Q: The target is a DEAD/DEAH box helicase family protein from Bacillota, possibly a single domain of it.

Target sequence: MSKSVIQGNIAASATARGNRVLFIVHRKELCQQITNTFAACGVDFSLCTVGMVQTVCRRLAKTPEPKLILVDEAHHILSQSYLSILQHFPGAVVLGFTATPQRMNEGGLGA

Starting minibinder sequence: MLNVDLRSPEPTPESFEVAVRAVDRLLDLDPNALIWYDDDPERGSVLRVQTPPERAEAVRELLKEAIRSAPDPEAFRVTVSPPPQ

A: Every structure and outcome discussed here comes from computational prediction, and none from measurement.

Q: What does the substitution P31K do to the binder?

A: Predicted affinity stays about the same. In its loop, the binder's P31 rests against target G91 and makes backbone hydrogen bonds with target A92 and V93. Lysine only grazes this area, but the neighboring binder residue N32 gains a hydrogen bond to the backbone of target P90, which may compensate. The starting design remains the parent sequence.

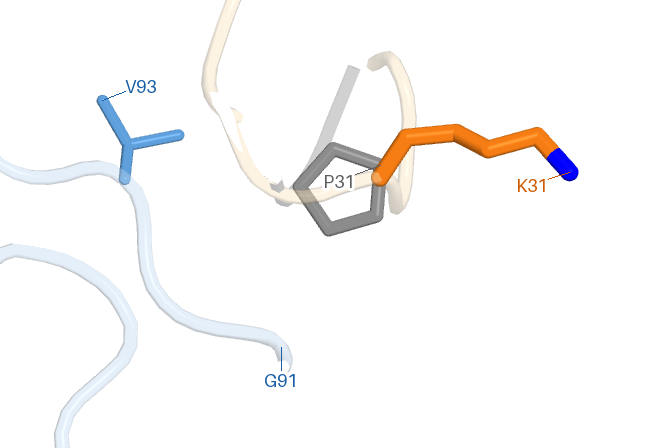
P31K beside target G91 and V93, with the old side chain in gray, the new one in orange and target residues in blue. Throughout, dashed lines are the polar contacts of just the one model drawn; the text goes by what most predictions agree on, which may be fewer bonds.

Q: How does L26K, in the binder's first helix, fare?

A: Predicted affinity falls sharply. The leucine only brushes target V93, the lysine makes no lasting contact, and binder L27 loses touch with target N19. Such small changes hardly explain the size of the fall. Perhaps the leucine helps seat the helix within the binder, a job that suits a charged side chain poorly. The substitution is dropped.

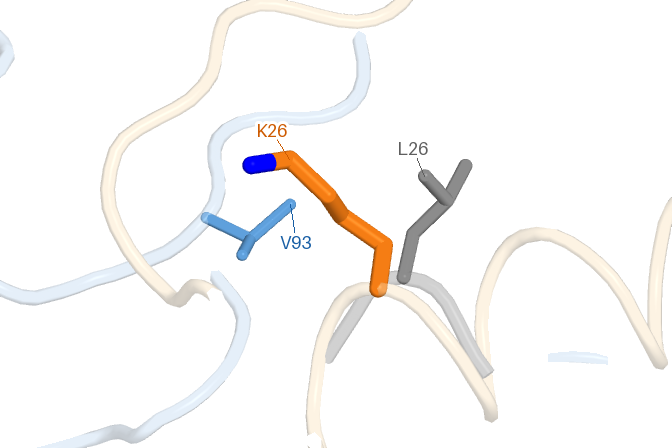
L26K shown with target V93.

Q: What about N32H+L34D?

A: The pair lowers predicted affinity and is not kept. Histidine at binder loop position 32 skims target P90, G91 and A92, much as asparagine does. On the binder's second strand, L34 lies against target V94 and L109, whereas aspartate keeps only L109. A negative charge beside these nonpolar side chains is a plausible cost, though the two substitutions are not tested separately.

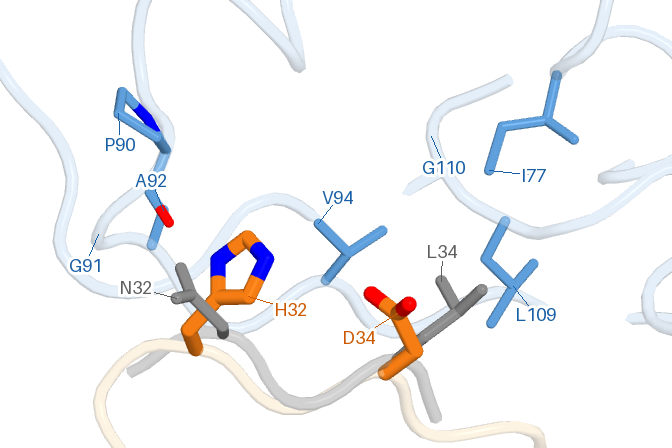
L34D and N32H, with target residues including P90, G91, A92, V94 and L109.

Q: What happens with D24N?

A: Predicted affinity falls, so the aspartate stays. Either residue at this position in the binder's first helix hydrogen-bonds to target S13 and lies against target R17. Asparagine is similar in shape but neutral, which suggests that a negative charge near the arginine is useful. Small contact shifts elsewhere could also contribute.

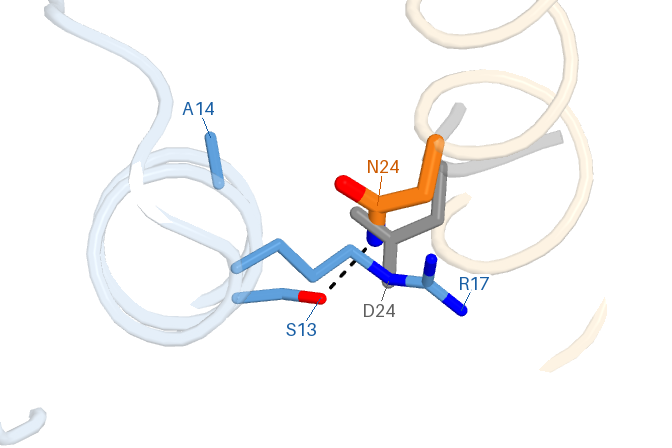
D24N with target S13, A14 and R17.

Q: And N32G+I35L?

A: Predicted affinity rises, and this design becomes the parent sequence. Where the binder's N32 only skims the target, glycine makes backbone hydrogen bonds with target G91 and A92, possibly because it can adopt backbone angles that other residues find costly. On the second strand, L35 does what isoleucine does, nestling against target V93 and L95 while its backbone pairs with target V94 and G96. Binder V23 also gains contact with target L68. The loop shows the clearer change, but neither substitution can be credited alone.

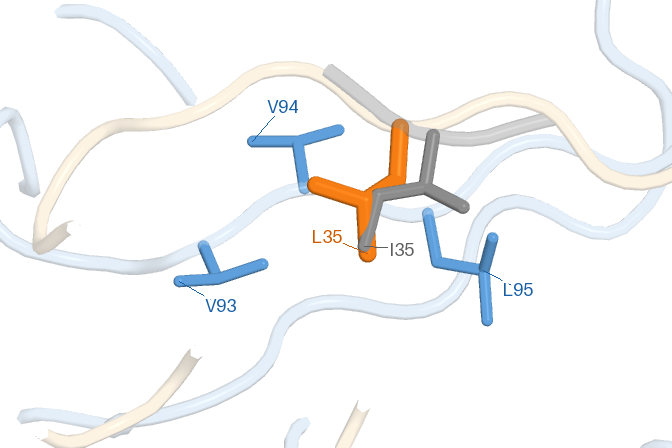
I35L alongside target V93, V94 and L95.

Q: What comes of D38S+P84M?

A: There is no appreciable change in predicted affinity. On the binder's second strand, D38 touches target T98, A99 and P101. Serine keeps P101 and hydrogen-bonds to the backbone of T98, so a small polar residue seems to fit too. Near the binder's C-terminus, methionine gives up the proline's contact with target N105 and just grazes target Q102. The parent sequence is unchanged.

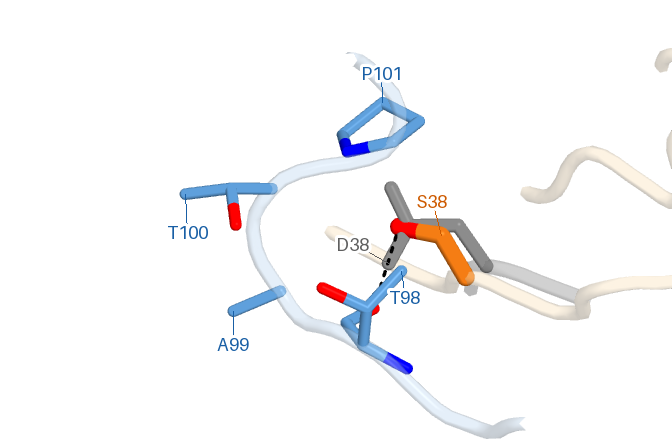
D38S with target T98, A99, T100 and P101.

Q: How does A33V+W36V compare with the parent sequence?

A: Its predicted affinity falls, and it is set aside. In the binder's loop, V33 keeps the alanine's backbone hydrogen bond to target V94 and adds contact with target V93. On the strand, V36 touches target M104, as tryptophan does, and also L109. Elsewhere, binder G32 loses its hydrogen bond to target A92. Valine may fill too little of the space the tryptophan leaves, or the bulkier residue at 33 may disturb the loop. This design cannot distinguish the two.

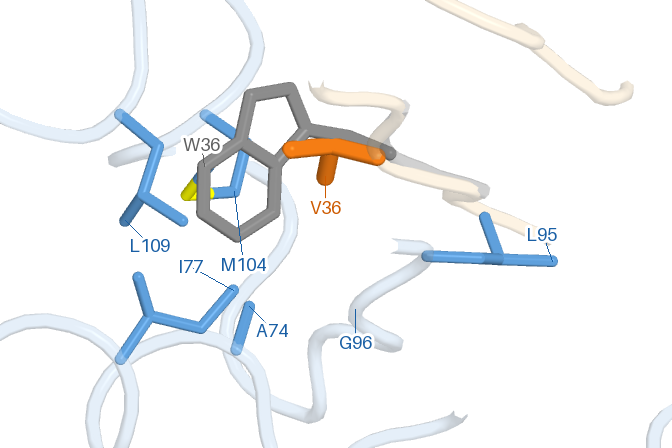
W36V among target residues including A74, I77, M104 and L109.

Q: What is the result of W36E+L47N?

A: Predicted affinity falls steeply, and both substitutions are discarded. In the parent sequence, binder W36 leans on target M104, while L47, on the binder's third strand, lightly touches target L95. The new design has no reliably predicted placement on the target, so its contacts cannot be read. Glutamate may be unwelcome on this nonpolar surface, and asparagine may weaken the binder's own core.

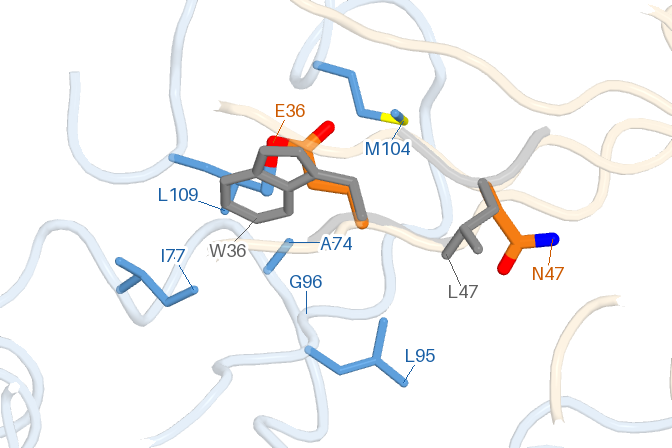
W36E and L47N, with target residues including A74, I77, L95, M104 and L109.

Q: What does W36F do on its own?

A: It raises predicted affinity and joins the parent sequence. The binder's tryptophan contacts target M104, while phenylalanine reaches target A74 and L109 as well. A smaller, wholly nonpolar ring appears to settle better into this hydrophobic patch. Touching L109 is probably not the whole explanation, since valine at this position does that too.

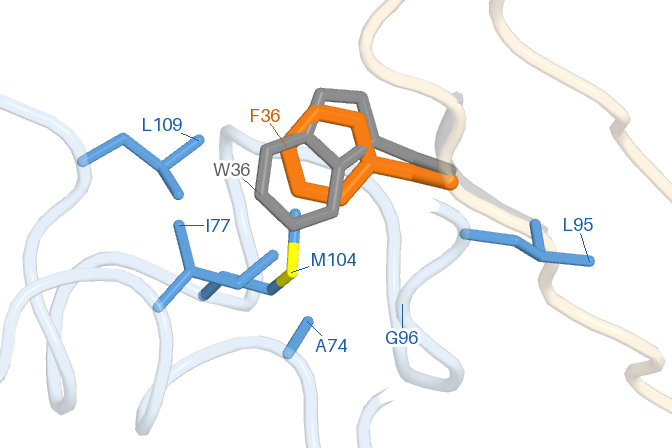
W36F among target residues including A74, I77, M104 and L109.

Q: And Y37F, the next position along the strand?

A: Predicted affinity holds level. Both rings lie against target I6 and F97, and with either one the binder's backbone hydrogen-bonds to target G96 and T98. The tyrosine's hydroxyl therefore seems to add little. The parent sequence keeps Y37.

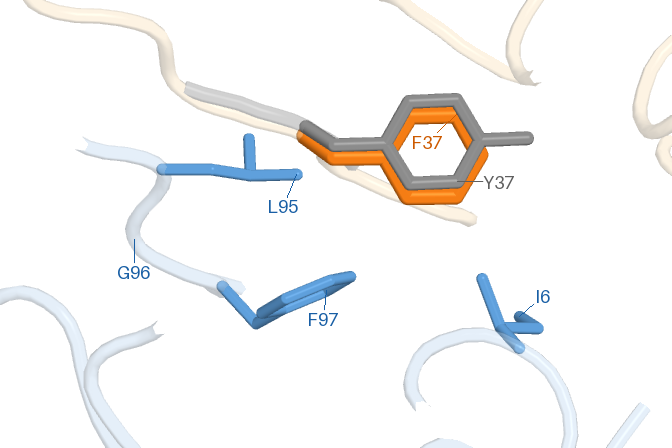
Y37F with target I6, L95, G96 and F97.

Q: What follows from L27V?

A: Predicted affinity rises, making this the new parent sequence. From the binder's first helix, L27 touches target N19, L68 and V93, and valine keeps these while adding target K67. Next door, binder D28 gains a hydrogen bond to target N19 and loses its salt bridge with K67. Binder G32 also gives up its hydrogen bond to target A92. The shorter nonpolar side chain may let the helix sit more comfortably, although the mix of gains and losses leaves the cause uncertain.

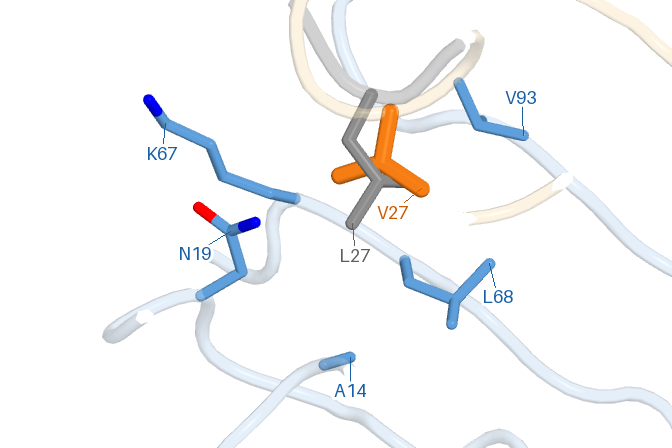
L27V with target A14, N19, K67, L68 and V93.

Q: Does A19V, in the same helix, make a difference?

A: Predicted affinity is essentially unchanged. Neither alanine nor valine at this binder position makes lasting contact with the target. Binder V23 picks up a contact with target I10, without evident benefit, and the substitution is not retained.

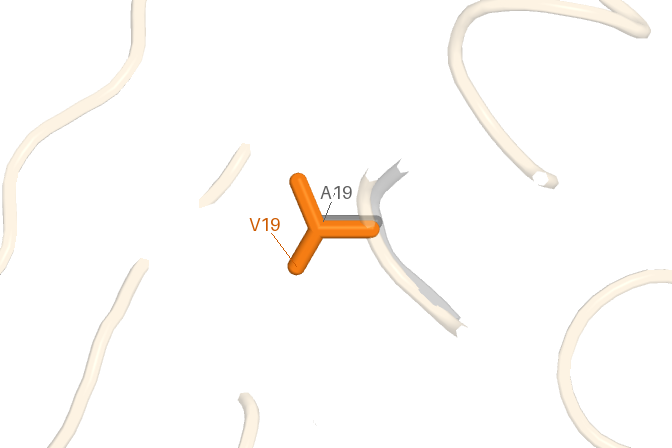
A19V, with no target residue near enough to be drawn.

Q: What about E10R+E74G?

A: This leaves predicted affinity about where it is. Both positions are in binder loops and make no sustained contact with the target before or after, which may be why reversing one charge and removing another matters so little. Binder D40 gains contact with target P101, but the parent sequence stands.

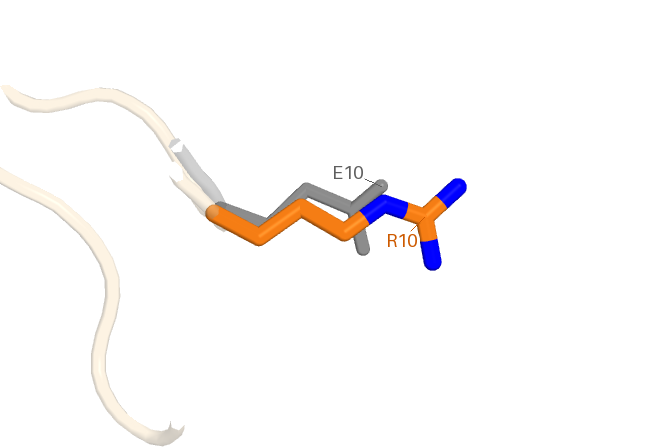
E10R, with no target residue close enough to show.

Q: How does Q50V turn out?

A: Predicted affinity neither rises nor falls noticeably. On the binder's third strand, neither glutamine nor valine engages the target consistently, so the added hydrophobicity seems to find no partner. Binder F36 gains contact with target G96, but the substitution is not carried forward.

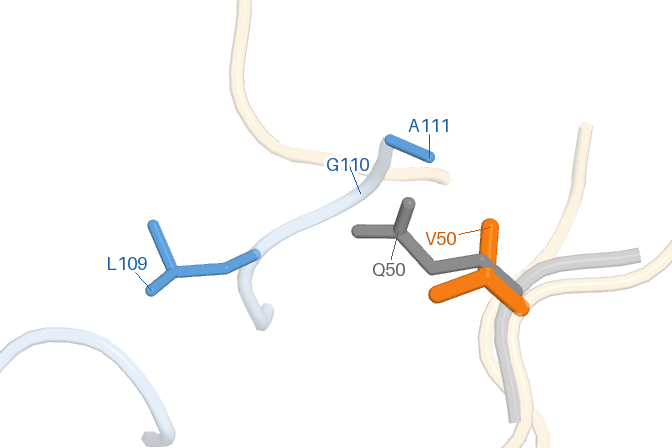
Q50V with target L109, G110 and A111.

Q: And N3D+E74G?

A: Predicted affinity remains similar. N3, on the binder's first strand, hydrogen-bonds to target N105 in the starting design, but has no stable contact in the present parent sequence. Aspartate makes none either, and loop position 74 again stays clear of the target. Neither substitution is adopted.

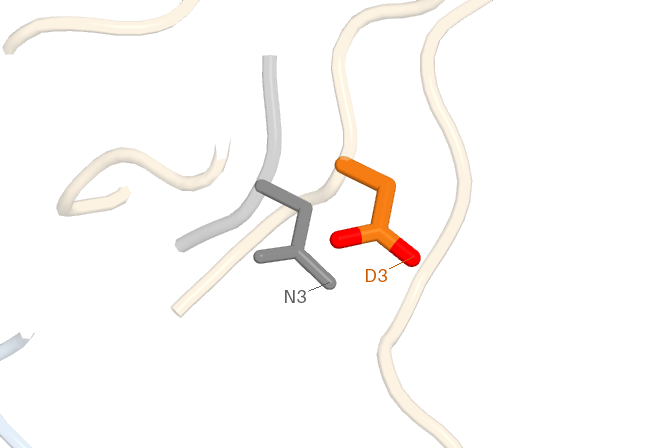
N3D, with no target residue in drawing range.

Q: What does A66V do in the binder's second helix?

A: It has little effect on predicted affinity. Neither residue holds a contact with the target, and the binder appears to tolerate the extra bulk. The alanine stays.

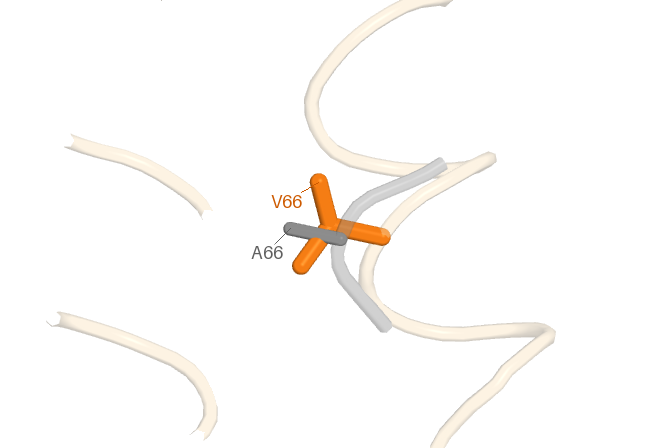
A66V, with no target residue nearby to draw.

Q: What happens with D30K?

A: Predicted affinity is steady. Aspartate and lysine in this binder loop both just graze target V93, so the sign of the charge seems unimportant here. The parent sequence carries on as it is.

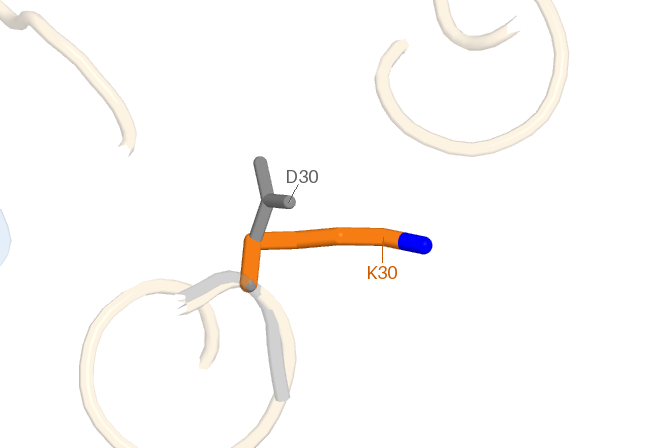
D30K, with no target residue close enough to appear.

Q: What about Y37E?

A: Predicted affinity falls a long way. The binder's tyrosine lies against target I6 and F97, with its backbone paired to target G96 and T98. Glutamate loses all of this and only brushes target T98 and M104. The binder shifts on the target, and its V27 leaves target N19 and V93. Since phenylalanine is tolerated here, the likely need is a large nonpolar surface, which may also hold the strand in place for pairing. Y37 is kept.

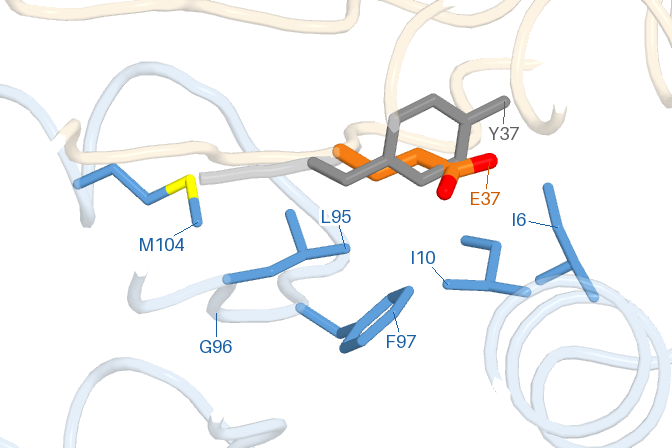
Y37E among target residues including I6, I10, G96, F97 and M104.

Q: How does L34H fare?

A: Predicted affinity is much the same, so the leucine remains. Histidine at this position on the binder's strand rests against target V94, just as leucine does. The site apparently accepts some polarity. If aspartate contributes to the fall with N32H+L34D, its charge or small size is a likelier cause than the absence of leucine itself.

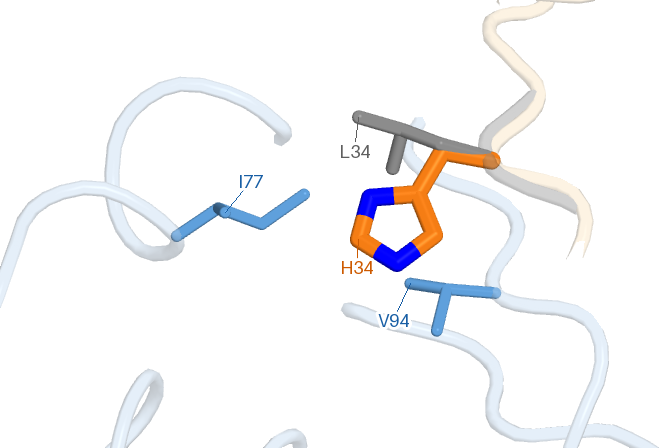
L34H with target I77 and V94.

Q: Which design is best overall?

A: The one carrying L27V+N32G+I35L+W36F. Its predicted affinity is far above that of the starting design, and its interface is modelled with confidence.

Final sequence: MLNVDLRSPEPTPESFEVAVRAVDRLVDLDPGALLFYDDDPERGSVLRVQTPPERAEAVRELLKEAIRSAPDPEAFRVTVSPPPQ

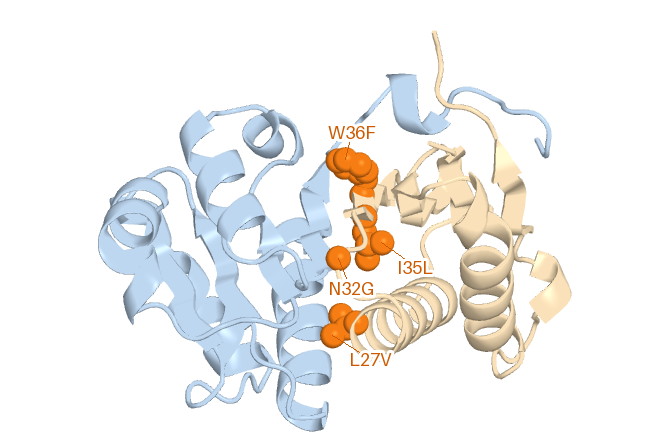
The whole final complex, with the target in pale blue, the binder in pale orange and side chains that differ from the start as orange spheres.

Q: What does this target want from a binder?

A: The predictions favor a strand that pairs with the target's own, with binder A33, L35 and Y37 making backbone hydrogen bonds to target V94, G96 and T98. Nonpolar side chains line this pairing. Binder L35 covers target V93 and L95, and position 37 does equally well with tyrosine or phenylalanine against target I6 and F97. At 36, phenylalanine is preferred to tryptophan, and in the final model it meets target A74, I77 and M104. Glycine at 32 bonds to the backbone of target G91, though its benefit is seen only together with I35L.

The binder's first helix supplies the other part of the interface. F16 lies against target I6 and N9, and a compact valine is favored at 27, beside target L68 and V93. Aspartate is preferred to asparagine at 24, near target S13 and R17, and binder D28 forms a salt bridge with that same arginine in the final model.

The predictions argue against glutamate at binder position 37 and lysine at 26. Acidic residues at 34 and 36, valine at 33 or 36, histidine at 32 and asparagine at 47 are also suspect, though each appears only in a paired substitution. The changes tried at positions without lasting target contact leave predicted affinity about the same.